User: How does this minibinder sit on its target, a Mur ligase C-terminal domain-containing protein from a Nitrospinaceae bacterium?

Target: MDHRIELVRTVHGVDFVNDSKGTNLGALHKSLENFSRPIILIAGGKDKGGDFQTLKIPFKKKVKHLVLIGETKDKFREVLNGSLSYEDAENMEDAVKRAMKKSRSGDIVLLSPGCSSFDMFLDFNDRGNQFKKIVSRL

Starting design: QRWISEERQRERLLAKLARYPELAREYREVDALLRASQADPDGSPDARQRRKAARARLLRKRGKIEDRVEELDAQ

Model: All structures and binding outcomes here come from computation, not measurement. The binder mostly meets target loops. Its N-terminal loop lies against target G70, E71 and D119 to F121, and its first helix contributes Q9. Its third helix runs from target K46 to G49 across to F118, D123 and F124.

User: What happens with R to N at position 2, Q to R at 9 and R to A at 60?

Model: Binder R2 only grazes the target. Q9 hydrogen-bonds to target K46 and E71, and R60 to the backbone of target G49. Predicted binding is much weaker, with no reliable pose. Arginine may be unwelcome beside the positive target K46, but no substitution is isolated.

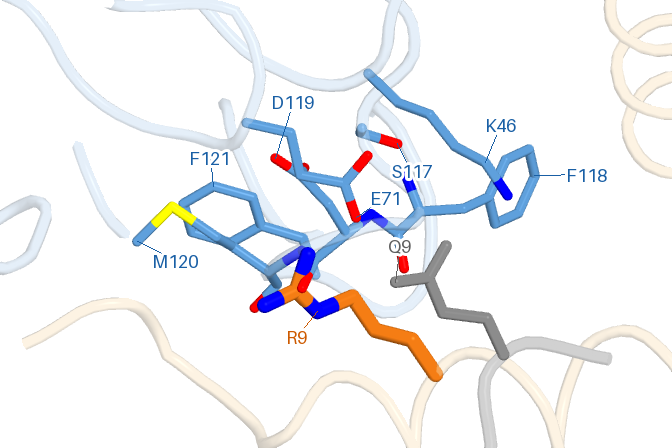
Q to R at position 9, overlaid on the earlier pose near target K46, E71 and F118, with the old side chain gray, the new orange and target residues blue. Throughout, dashed lines are the polar contacts of just the one model drawn; only those that persist from model to model count as bonds in the text.

User: And I to V at position 4, L to A at 59 and R to I at 60?

Model: Binder I4 rests on target D119 to F121, L59 on target K48 and G49, and R60 on that same glycine. The combination is predicted to be very harmful, and no clear placement emerges. Smaller side chains and the loss of arginine's hydrogen bond could each contribute.

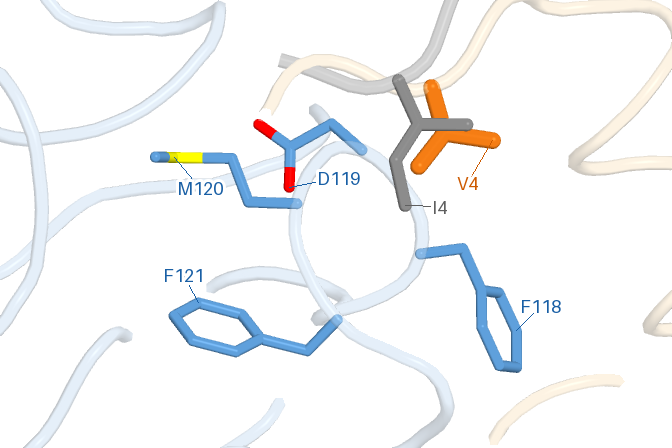
I to V at position 4, beside target F118 to F121.

User: What about L to H at position 59 with R to L at 60?

Model: Both original residues lie against target G49. This mutant has far weaker predicted binding and no dependable pose. Leucine cannot donate arginine's side-chain hydrogen bond, though the histidine may also matter.

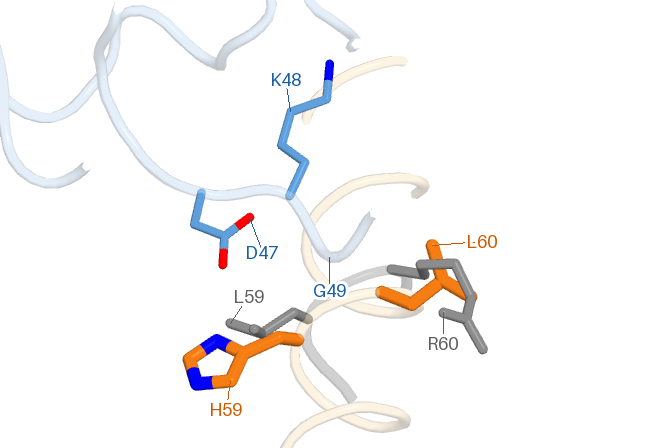
L to H at position 59 and R to L at 60, beside target D47 to G49.

User: How about I to L at position 4 with V to W at 69?

Model: Besides its packing, binder I4 makes a backbone hydrogen bond with target D119, while V69 has no lasting contact. Predicted binding is much stronger, and this becomes the parent sequence. L4 keeps the bond but loses the packing. Binder W69 and K16 now reach target F118, and binder W3 adds target K73 and D119. Covering the phenylalanine with a large ring plausibly helps, although the two substitutions cannot be separated.

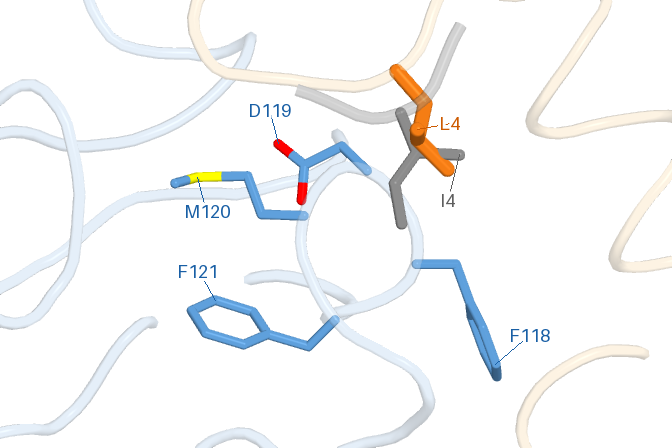
I to L at position 4, beside target F118 to F121.

User: What does L to G at position 4 do?

Model: Binder L4 holds target D119 through its backbone. Glycine is predicted to be very harmful, leaving the pose uncertain. It could form the same bond, so the likely cost is a loop too flexible to stay in position.

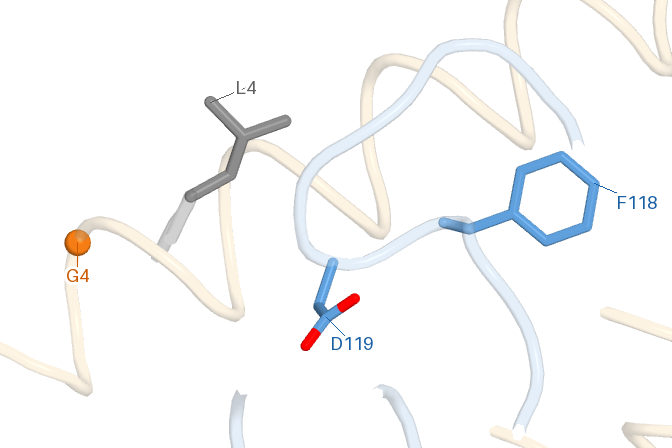
L to G at position 4, overlaid on the earlier pose near target F118 and D119.

User: And L to M at position 13, A to L at 53 and E to Q at 70?

Model: Binder L13 and A53 make no consistent contact. Binder E70 touches target F118, D123 and F124, bonding to the F124 backbone. The set is predicted to be helpful and joins the parent sequence. Binder M13 reaches target F118, Q70 hydrogen-bonds to target D123, and W69 also meets that aspartate, while L53 stays clear. Replacing an acid with an amide probably eases repulsion, but the credit is unresolved.

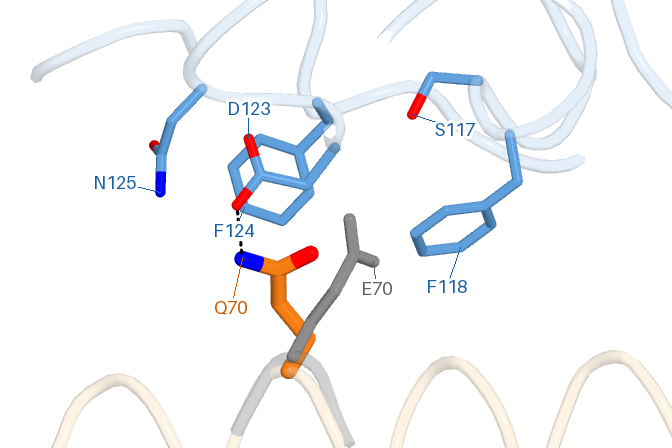
E to Q at position 70, near target F118, D123 and F124.

User: What about R to M at position 62?

Model: Binder R62 sits near the like-charged target K46. Predicted binding is about the same, so the parent sequence stays. M62 makes no stable contact, and binder Q9 slips off target F118. Any relief from repulsion seems small or offset.

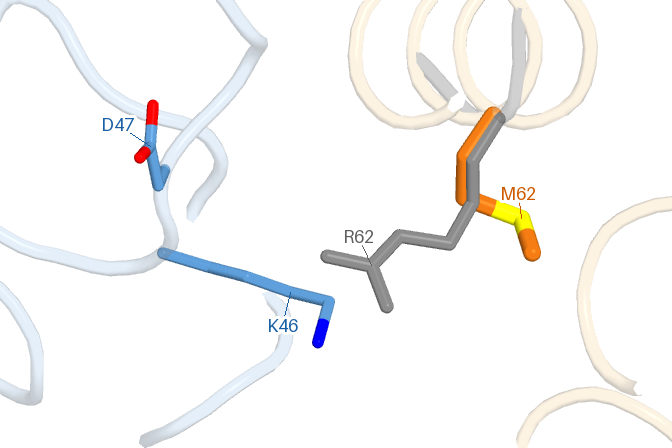
R to M at position 62, near target K46 and D47.

User: And G to D at position 63?

Model: Binder G63 just brushes target K48. With aspartate, predicted binding is far weaker and the model finds no trustworthy pose. Despite the opposite charge nearby, there may be too little room for this side chain.

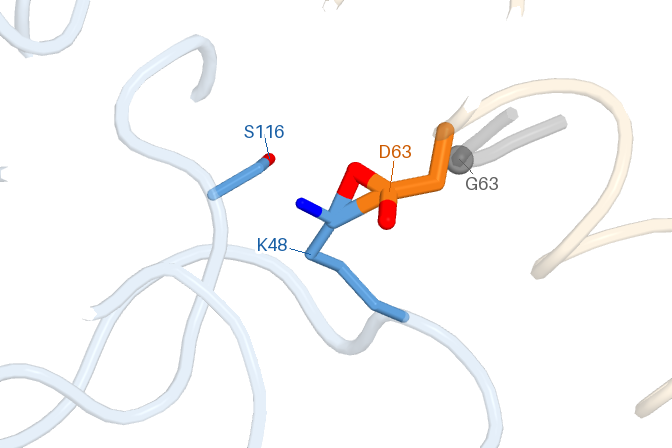
G to D at position 63, near target K48 and S116.

User: How about L to V at position 59, E to K at 66 and D to F at 67?

Model: Binder L59 now lies on target D47 and G49. E66 hydrogen-bonds to target S116 and touches F118, and D67 forms a salt bridge with target K48. Together these substitutions are predicted to be very harmful, with no settled pose. Losing both acids beside a lysine-bearing target loop is a plausible cause.

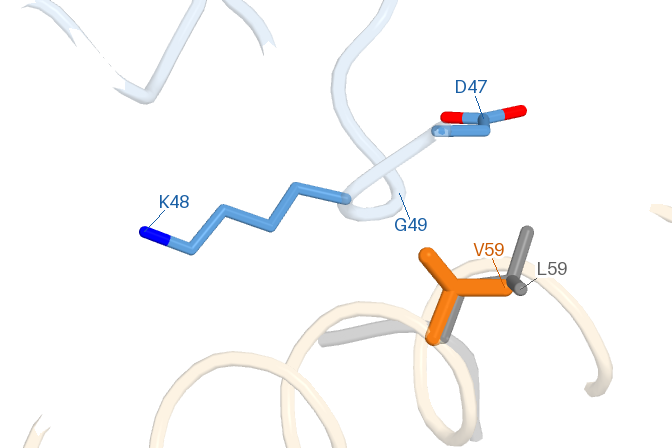
L to V at position 59, overlaid on the earlier pose near target D47 to G49.

User: What does L to F at position 59 do alone?

Model: The leucine covers target D47 and G49. Phenylalanine is predicted to be harmless but no improvement, and is not kept. It leans on target D47 and K48, while binder R62 bonds to the D47 backbone. The site apparently has room for a ring.

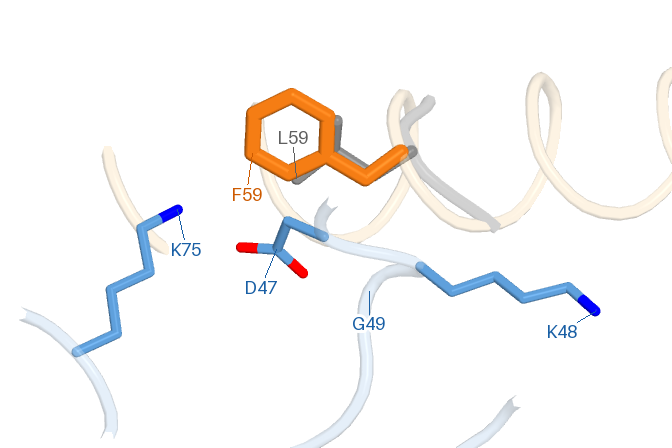
L to F at position 59, near target D47 to G49 and K75.

User: And W to F at position 3, L to I at 4 and M to L at 13?

Model: Binder W3 spans target G70, E71, K73 and D119, L4 bonds to target D119, and M13 touches target F118. Predicted binding comes out much weaker. F3 trades target K73 and D119 for M120, I4 regains packing, and L13 loses contact. Binder W69 also leaves target D123, and Q70 loses its bond there. The shorter reach of the residues at 3 and 13 may be responsible.

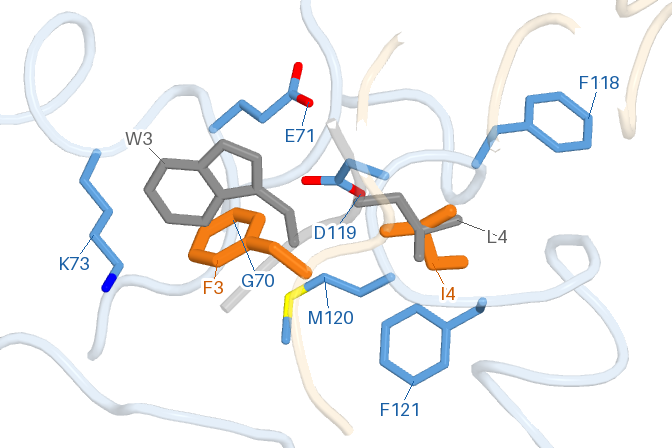
W to F at position 3 and L to I at 4, near target G70, E71, K73 and D119.

User: What about R to Y at position 60 with Q to L at 70?

Model: Binder R60 hydrogen-bonds to target G49, and Q70 to target D123. The pair is predicted to be strongly harmful. Y60 only skims the target, L70 rests on target F118 and F124, and W69 leaves target D123. Hydrophobic contact seems a poor replacement for those polar bonds.

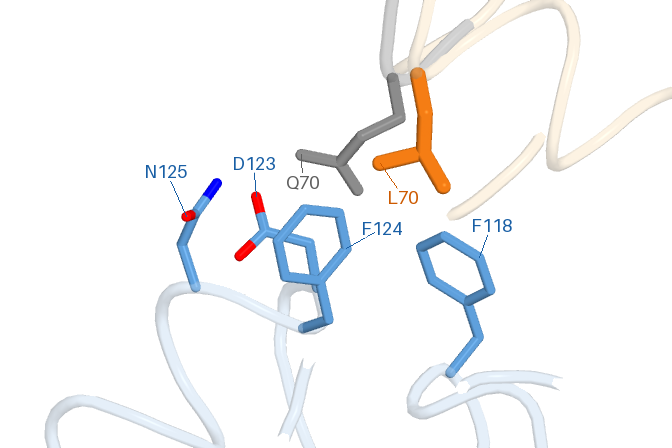
Q to L at position 70, near target F118, D123 and F124.

User: How about W to Q at position 3 with W to H at 69?

Model: Binder W3 covers the patch around target E71, and W69 lies on target F118 and D123. Predicted binding is much weaker. Q3 keeps only target E71, H69 loses contact, and binder K16 and Q70 lose contacts too. Binder Q1 and R12 newly touch target F121 and L122, but this apparently cannot replace two broad rings.

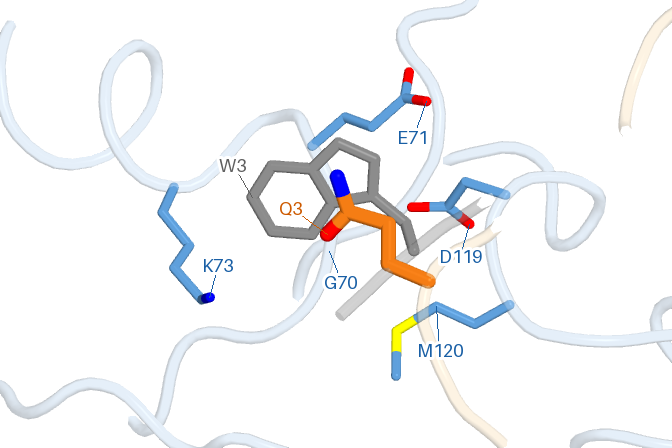
W to Q at position 3, near target G70, E71, K73 and D119.

User: And W to Q at position 3 with Q to N at 70?

Model: Binder W3 has the same broad footprint, and Q70 touches target D123 and F124. This mutant's predicted binding is also far weaker. Q3 meets just target E71 and M120, and N70 just target F124. Asparagine may be too short to reach the aspartate, though losing tryptophan could suffice.

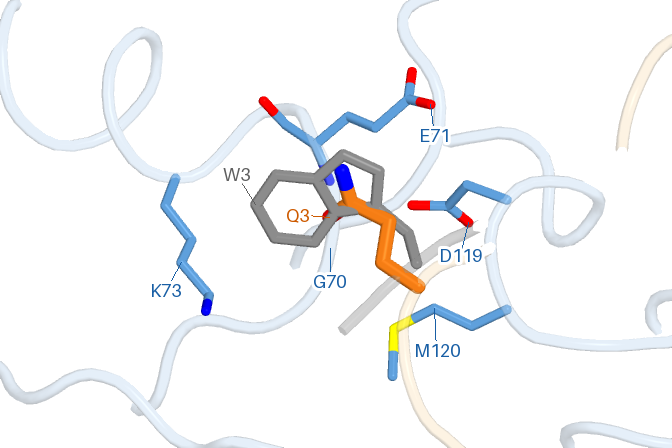
W to Q at position 3, near target E71, D119 and M120.

User: What about Q to L at position 1 with E to S at 66?

Model: Binder Q1 makes a backbone hydrogen bond with target E90, and E66 bonds to target S116. These substitutions are predicted to be very harmful, and no convincing pose remains. Leucine could keep a backbone bond, so suspicion falls on the short serine, without proof.

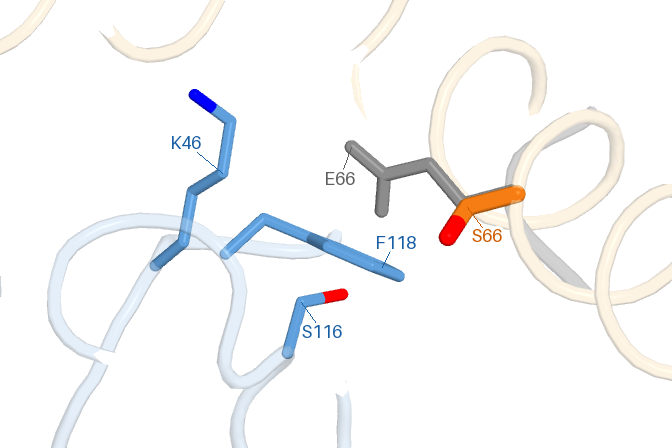
E to S at position 66, overlaid on the earlier pose near target K46, S116 and F118.

User: And E to A at position 29?

Model: Binder E29, on the second helix, has no regular contact with the target. Predicted binding is stronger, and the substitution enters the parent sequence. A29 makes no contact either, so the interface does not explain the gain.

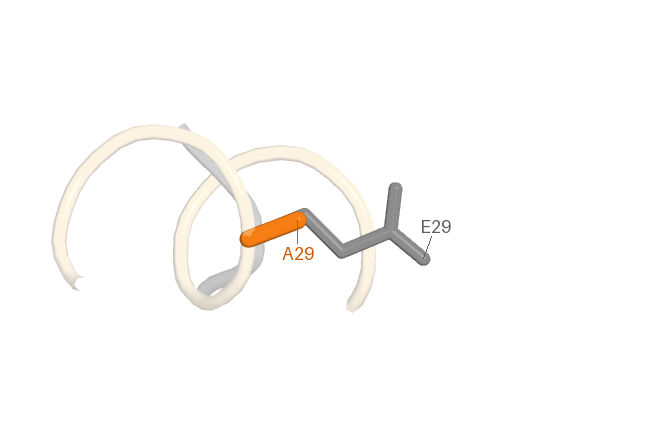
E to A at position 29, with no target residue close enough to draw.

User: Which design is best overall, and what does this target want?

Model: The best design is: QRWLSEERQRERMLAKLARYPELAREYRAVDALLRASQADPDGSPDARQRRKLARARLLRKRGKIEDRWQELDAQ

It carries L4, M13, A29, L53, W69 and Q70, with a confidently modelled interface and much stronger predicted binding than the start.

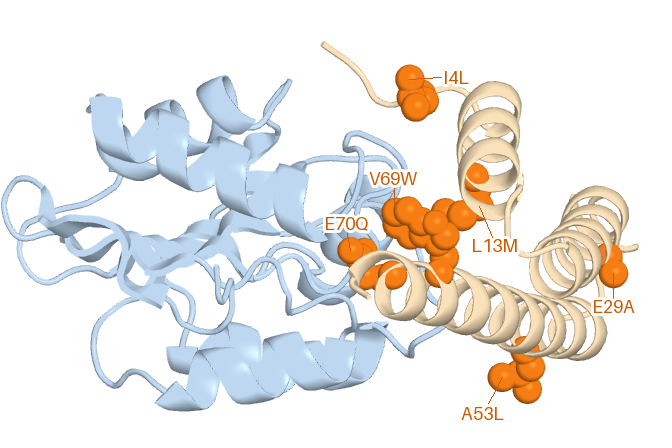
The final complex, with the target pale blue, the binder pale orange and side chains that differ from the start as orange spheres.

The predictions favor surrounding target F118 with large or long side chains, here binder W69, M13 and K16. They also favor tryptophan at binder position 3, across target G70, E71, K73 and D119, and a residue such as leucine at 4 to support the backbone bond with D119.

The favored designs have well-placed polar partners too: binder Q9 for target K46 and E71, R60 for target G49, E66 for target S116, D67 for target K48 and Q70 for target D123. Binder position 59 accepts leucine or phenylalanine, and 62 accepts arginine or methionine.

The clearest things to avoid are glycine at binder position 4 and aspartate at 63, each predicted to be very harmful alone. Shrinking the tryptophans or replacing the polar partners also looks costly, though that evidence comes from combined substitutions.